# Editing a minibinder against a bacterial hydrogenase maturation protease

The surface this binder covers on a bacterial hydrogenase maturation protease combines an exposed strand edge, hydrophobic patches on neighboring helices and a largely acidic rim.

Target sequence: MGLVVKIEDLLHQKTCIVGMGNYLKRDDAAGLFVVEGLKKRGVPGGVILMNVEDVPENYAYQIAELDCDNVLIVDAVQSGGEVGSVLFGRLCEMEEIAGDYSTHKLSLALTGKILEKYHKKVWLLGIEVRDTGFGAGLSNEVNQSVRLICDLIVDYITEDQKEPVYEH

Starting minibinder, 71 residues: SIRERVEEALEHGVSVERTPDGRDLVIVALVRRGILVLPLRVTDDPAEVARAERIGRENNPALREFLERRR

In silico complex, binder last:
Amino acid sequence: MGLVVKIEDLLHQKTCIVGMGNYLKRDDAAGLFVVEGLKKRGVPGGVILMNVEDVPENYAYQIAELDCDNVLIVDAVQSGGEVGSVLFGRLCEMEEIAGDYSTHKLSLALTGKILEKYHKKVWLLGIEVRDTGFGAGLSNEVNQSVRLICDLIVDYITEDQKEPVYEH
Amino acid sequence: SIRERVEEALEHGVSVERTPDGRDLVIVALVRRGILVLPLRVTDDPAEVARAERIGRENNPALREFLERRR
Repeated sequence: MGLVVKIEDLLHQKTCIVGMGNYLKRDDAAGLFVVEGLKKRGVPGGVILMNVEDVPENYAYQIAELDCDNVLIVDAVQSGGEVGSVLFGRLCEMEEIAGDYSTHKLSLALTGKILEKYHKKVWLLGIEVRDTGFGAGLSNEVNQSVRLICDLIVDYITEDQKEPVYEH
Repeated sequence: SIRERVEEALEHGVSVERTPDGRDLVIVALVRRGILVLPLRVTDDPAEVARAERIGRENNPALREFLERRR
């Protein structure tokens, strides 16, 4: 109940979805491919999509200037869990618990602190991965999860963004 | 819709739905070390489905407690 309410509330409000990772490190690109998948599907208004690759801190002030209240960062994580699993929560809470989840930890922490100072709520959607070796393209397991995650996000957006009825 | 399946998993610990190509969409909702975790997969292996259903049911009380505490 709480997660569903938080995701729905997040996507009802003005939200920026920020993908990060490295296209040349296999599954490390999972967050980038989520944003690319959302762009290809076409998300209706209110949601801003950005890919910042592996330098989110270079975009922090640009993101802070966007007309959004929430920032959802999508990133690959290695927490020892089942590959393809989704982890979700407030970035500040996950940093305290999950200090070793991401090779991007310091970059995320800095970006999160800047954005919170500018009154953005920052969330992390982590995708559990295994293969971050040199190479392009996602492993099959991670690619499947990326597609399901894109479908999930689109479902929330489109079900809540059906054209309002103004007739009466 | 996959949203409805996720909502079902959050409520009951697991959701299983047959896909049009004859496989199963399996979603498990867990809490691990204070973090919400959602394994998602499409599989044609009945043993994976059975395992997911067991895991989801067994962990659902911990998930319900976690969600209640965070309200």

The binder's third strand pairs with the target's backbone at Val86 and Phe88, while its first helix lies against target Val4, Leu148 and Leu152. All structures and binding effects here come from computation, not measurement. Each variant is built from and compared with the working design, the best so far.

## p.Leu10Ala and p.Val42Ala

Does this variant gain or lose affinity?

Result: It is predicted to lose a great deal. Binder Leu10 rests on target Val4, and binder Val42 on target Gln144. With alanines, no reliable pose emerges, perhaps because both the helix and the strand give up packing surface.

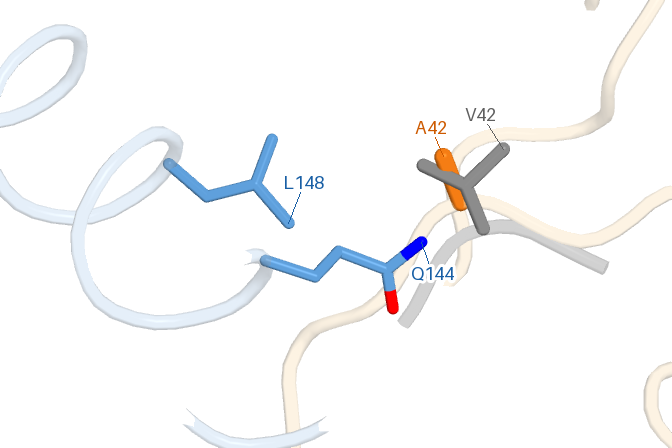
The p.Val42Ala edit, old side chain gray and new orange, with target Gln144 and Leu148 in blue. The close-ups each come from a single predicted structure, whose polar contacts are dashed; some don't hold up in repeat predictions, and the text doesn't count them.

## p.Ile2Glu and p.Gly34Ala

What do these edits do to the interaction?

Result: They greatly loosen the predicted interaction. Binder Ile2 sits against target Leu148, Asp151 and Leu152, a greasy, partly acidic site that probably disfavors glutamate. The loop edit near target Ile97 may contribute, but the variant's placement is too uncertain to tell.

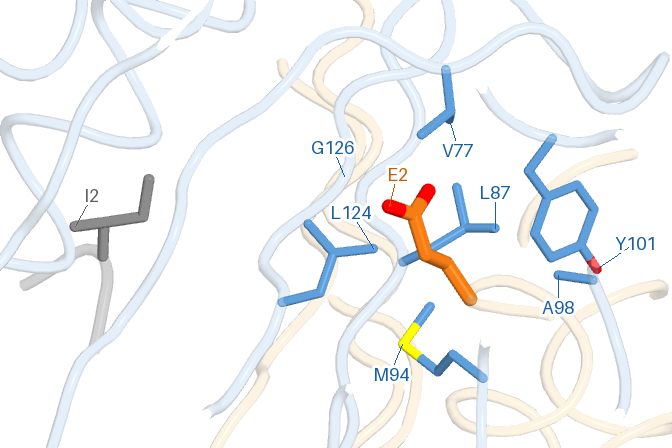
The p.Ile2Glu edit, overlaid on the earlier pose, with target Leu87, Met94 and Tyr101.

## p.Val42Asn and p.Arg70Tyr

Should this pair enhance or reduce affinity?

Result: It is expected to reduce affinity sharply. Asparagine makes a hydrophobic strand position polar, and tyrosine cannot keep binder Arg70's salt bridge to target Glu93. Either could explain why no dependable complex appears.

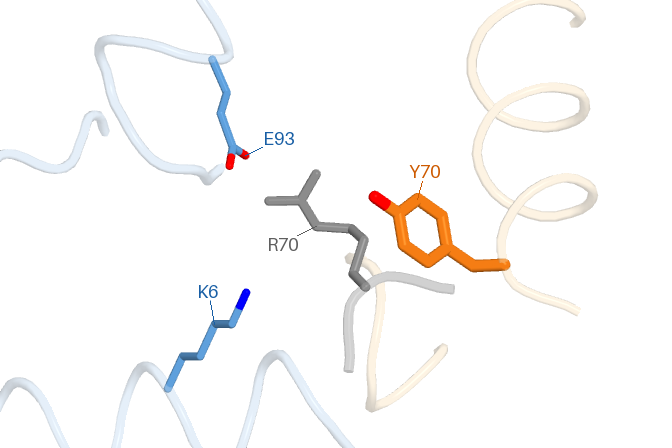
The p.Arg70Tyr edit, overlaid on the earlier pose, with target Lys6 and Glu93.

## p.Leu36Tyr and p.Leu40Tyr

How would these tyrosines change engagement with the target?

Result: Modelled engagement becomes much weaker. The binder's strand leucines contact target Leu3 and Val86, respectively. Bulky rings with polar tips may fit poorly there, though the variant has no trustworthy pose to inspect.

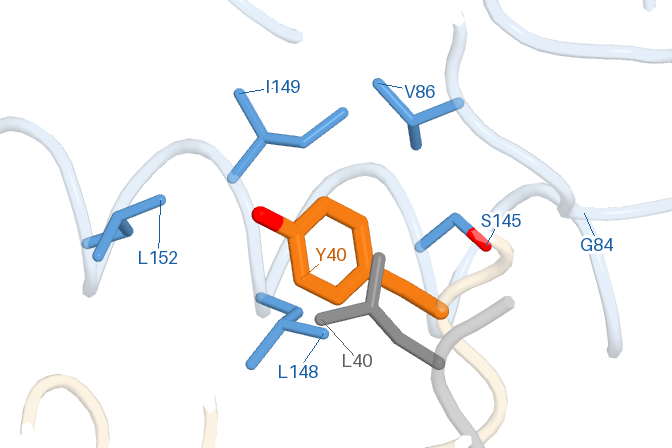
The p.Leu40Tyr edit with target Val86, Leu148 and Ile149.

## p.Ile35Leu and p.Leu40Phe

Is affinity gained or lost with these strand edits?

Result: The prediction is a large loss. Binder residue 35 shifts from target Leu87 and Ile97 to Met94 and Tyr101. Binder Phe40 keeps target Val86 and adds Leu148, while binder Arg3 loses its salt bridge to target Asp160. Both edits remain hydrophobic, suggesting that shape matters here.

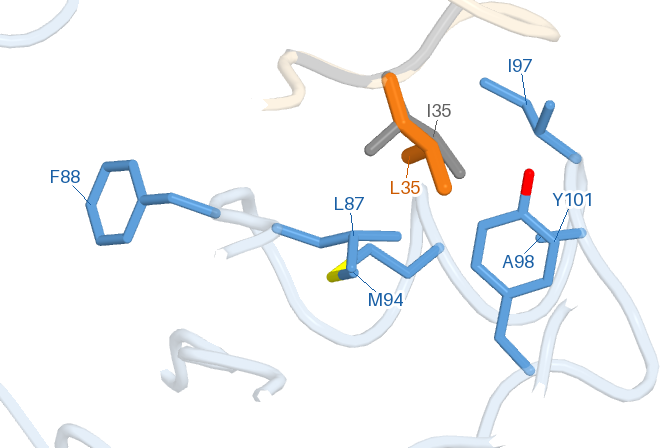
The p.Ile35Leu edit with target Leu87, Met94, Ile97 and Tyr101.

## p.Arg3Ala and p.Leu38Ala

What happens to the interaction with these alanines?

Result: Nothing notable; the predicted interaction holds, and the working design stays as it is. Binder Ala3 gives up salt bridges to target Glu8, Glu159 and Asp160, but both edited positions keep their backbone hydrogen bonds. New packing, of binder Ile35 on target Met94 and binder Val37 on target Leu87, may compensate.

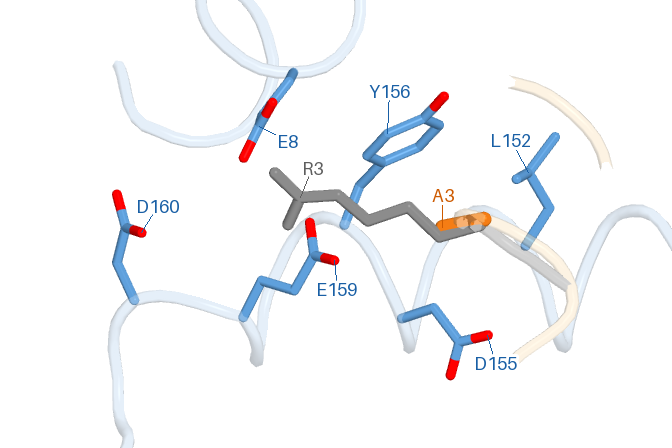
The p.Arg3Ala edit with target Glu8, Glu159 and Asp160.

## p.Gly34Ile and p.Val42Asp

Are these edits likely to enhance or reduce affinity?

Result: A steep reduction is expected. Binder Gly34 only grazes target Ile97, but its loop may need glycine's flexibility. Aspartate puts a charge where valine packed against target Gln144. No convincing pose is available to separate these effects.

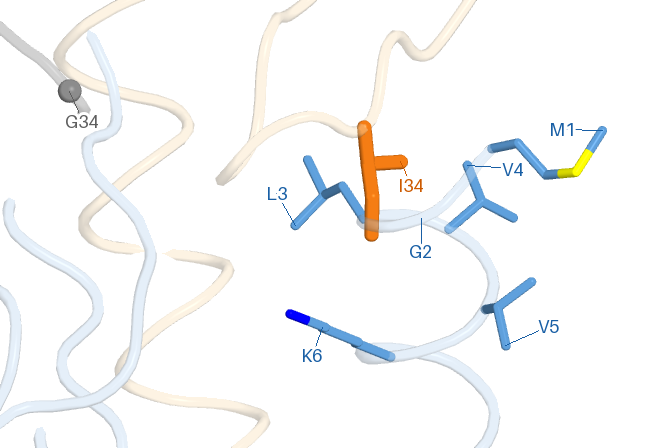
The p.Gly34Ile edit, overlaid on the earlier pose, with target Leu3, Val4 and Lys6.

## p.Ile2Met and p.Leu40Met

How would two methionines alter engagement?

Result: They strengthen predicted engagement, and both enter the working design. Binder Met2 retains isoleucine's contacts, while Met40 moves from target Val86 to Leu148. Binder Ser1 and Arg3 gain packing against target Asp155 and Glu159, respectively. Flexible hydrophobic chains may settle better against this target helix, though neither edit can be credited alone.

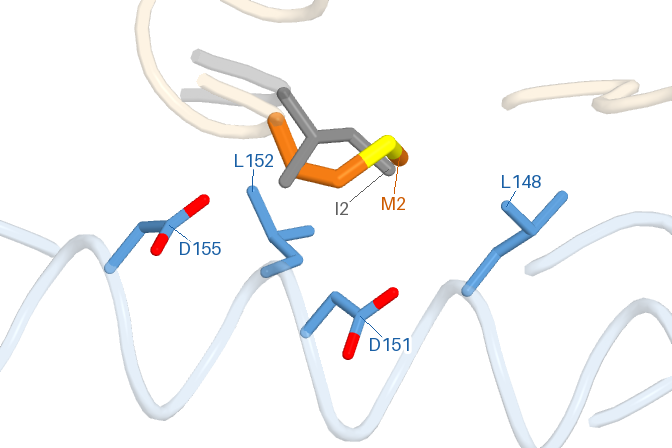
The p.Ile2Met edit with target Leu148, Asp151, Leu152 and Asp155.

## p.Arg3Leu and p.Leu38Val

Does affinity rise or fall with this pair?

Result: Computed affinity falls a long way. Binder Leu3 cannot keep the salt bridge to target Glu8, and binder Ser1 lets go of target Asp155 and Glu159. Binder Val38 preserves the strand pairing. Since alanines were tolerated at both edited positions, the contacts do not fully explain the drop.

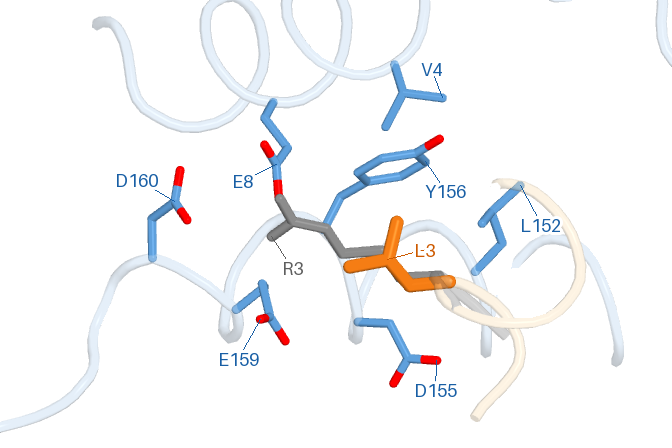
The p.Arg3Leu edit with target Glu8, Asp155, Tyr156 and Glu159.

## p.Leu38Phe and p.Pro39Arg

What do these adjacent edits do to the interaction?

Result: They greatly tighten the modelled interaction, and both are carried forward. Binder Pro39 only brushed target Glu82, whereas arginine packs against it and forms a salt bridge. Binder Phe38 keeps the backbone bond to target Val86, and binder Met40 now reaches target Ile149. Charge pairing and a more regular, proline-free strand are plausible causes, but phenylalanine may contribute too.

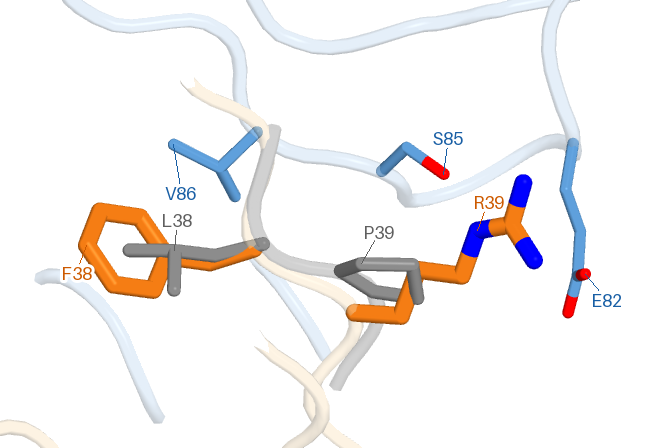
The p.Leu38Phe and p.Pro39Arg edits with target Glu82, Ser85 and Val86.

## p.Arg3Lys and p.Arg41Lys

Should these lysines enhance or reduce affinity?

Result: They are expected to do neither, and are not adopted. Binder Lys3 still pairs with target Asp160, though not Glu8. Binder Lys41 keeps the salt bridge to target Glu82 but drops a hydrogen bond to the Val83 backbone. Lysine seems an adequate stand-in on this rim.

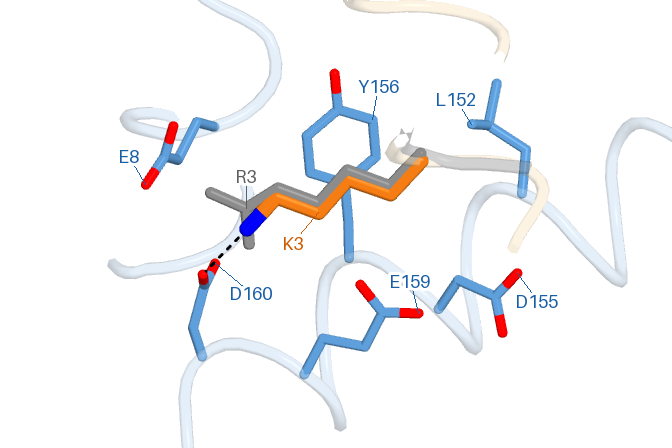
The p.Arg3Lys edit with target Glu8, Glu159 and Asp160.

## p.Val37Thr and p.Phe38Leu

Does this strand variant gain or lose affinity?

Result: It loses heavily in the prediction, and cannot be placed reliably. Binder Val37 only skims the target strand from Ser85 to Leu87, and leucine at 38 paired with that strand in earlier designs. Threonine's polarity or the missing ring could matter, but the contacts leave the cause open.

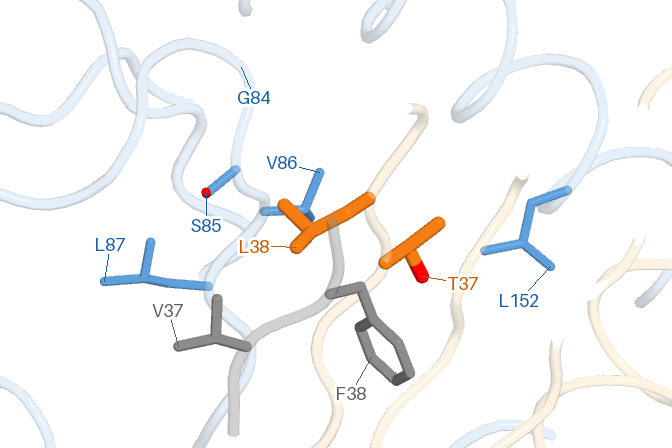
The p.Val37Thr and p.Phe38Leu edits, overlaid on the earlier pose, with target Ser85, Val86 and Leu87.

## p.Glu7Leu and p.Ile35Phe

How does the interaction respond to these edits?

Result: It is predicted to loosen severely. Binder Glu7 lies against target Val4, and binder Ile35 nestles among target Leu87, Met94 and Ile97. A rigid ring may not fit that site, although without a credible new pose this remains a guess.

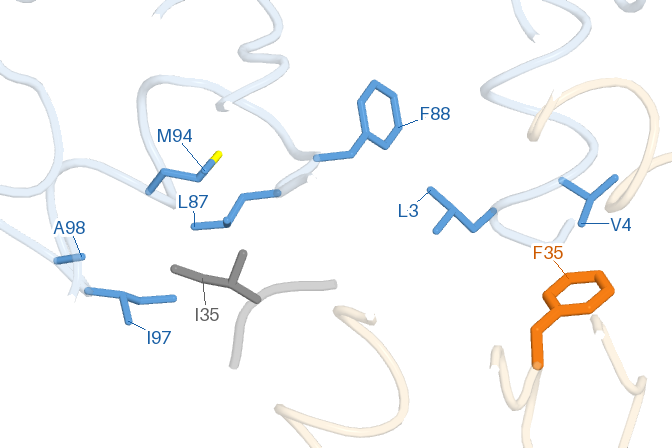
The p.Ile35Phe edit, overlaid on the earlier pose, with target Leu87, Met94 and Ile97.

## p.Glu7Arg and p.Arg32Leu

Would these charge changes enhance or reduce affinity?

Result: They are expected to reduce it. Binder Arg7 still meets target Val4, while binder Leu32 loses arginine's faint contact with the target loop from Ser79 to Gly81. Binder Arg39 gains a hydrogen bond to target Ser85, and binder Ser1 loses its bond to target Glu159. These mixed changes offer no clear explanation.

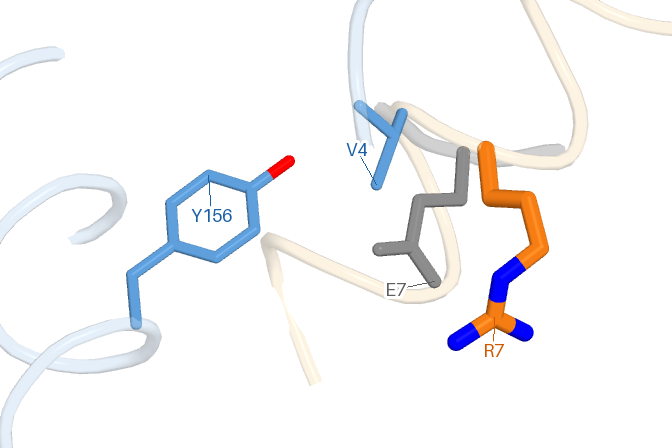
The p.Glu7Arg edit with target Val4 and Tyr156.

## p.Met2Arg and p.Arg33Phe

How would this pair change engagement?

Result: It weakens computed engagement. Binder Arg2 loses methionine's contact with target Leu148, and binder Arg41 loses its salt bridge to target Glu82. These losses apparently outweigh new packing by binder Phe33 on target Ile97 and binder Phe38 on target Val86 and Leu152.

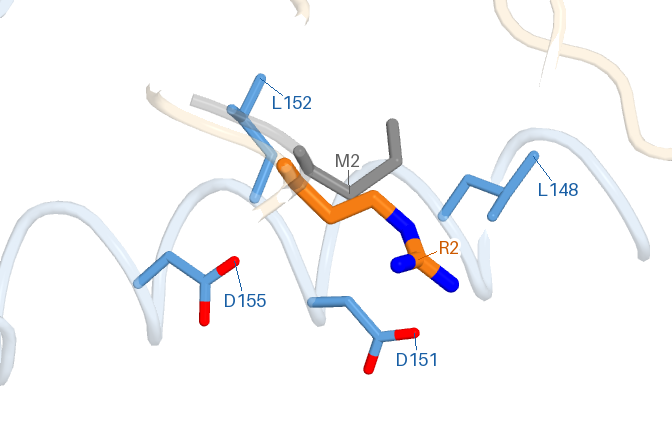
The p.Met2Arg edit with target Leu148, Asp151, Leu152 and Asp155.

## p.Arg32Pro and p.Val42Pro

Do these prolines add or cost affinity?

Result: Predicted affinity drops steeply. Binder Val42 touches target Leu148 and makes a backbone hydrogen bond to target Gln144, while binder Arg32 is peripheral. Proline lacks an amide hydrogen and may distort either strand, which could explain the absence of a well-defined pose.

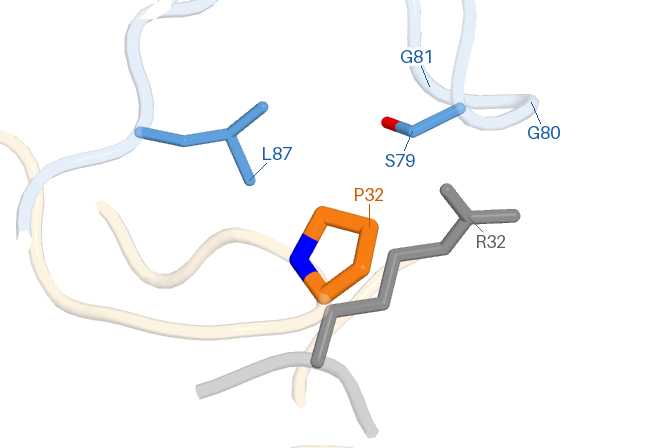
The p.Arg32Pro edit with target Ser79, Gly80, Gly81 and Leu87.

## The design with p.Ile2Met, p.Leu38Phe, p.Pro39Arg and p.Leu40Met

The best design carries these four edits. Its interface is confidently modelled, and it is predicted to bind far better than the start.

Final sequence: SMRERVEEALEHGVSVERTPDGRDLVIVALVRRGILVFRMRVTDDPAEVARAERIGRENNPALREFLERRR

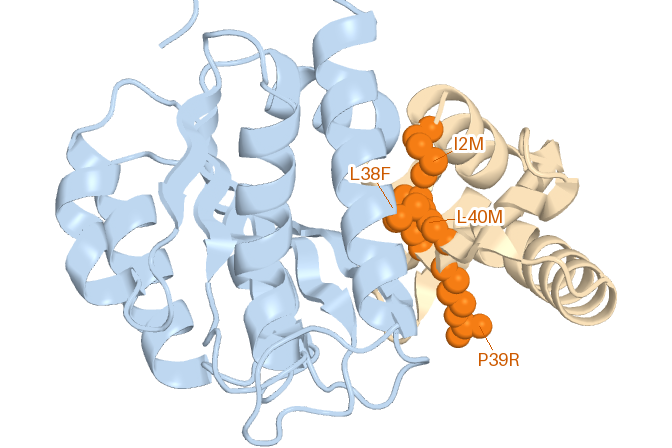
The final complex, target pale blue and binder pale orange, with changed side chains as orange spheres.

## What this target wants

The predictions favor a binder strand paired with target Val86 and Phe88, supported by well-fitted hydrophobic side chains. That means methionines at binder positions 2 and 40 against the target helix bearing Leu148, isoleucine at 35, leucine at 36 and valine at 42. They also favor binder Phe38 together with Arg39, and positive charge at 39 and 41 facing target Glu82. Binder position 3 appears able to spare its salt bridges.

The predictions disfavor variants with charge at binder position 2, aromatic rings at 35, 36 or 40, or alanine, polar residues or proline at 42. Every edit was tested with a partner, so these preferences for individual positions remain inferences.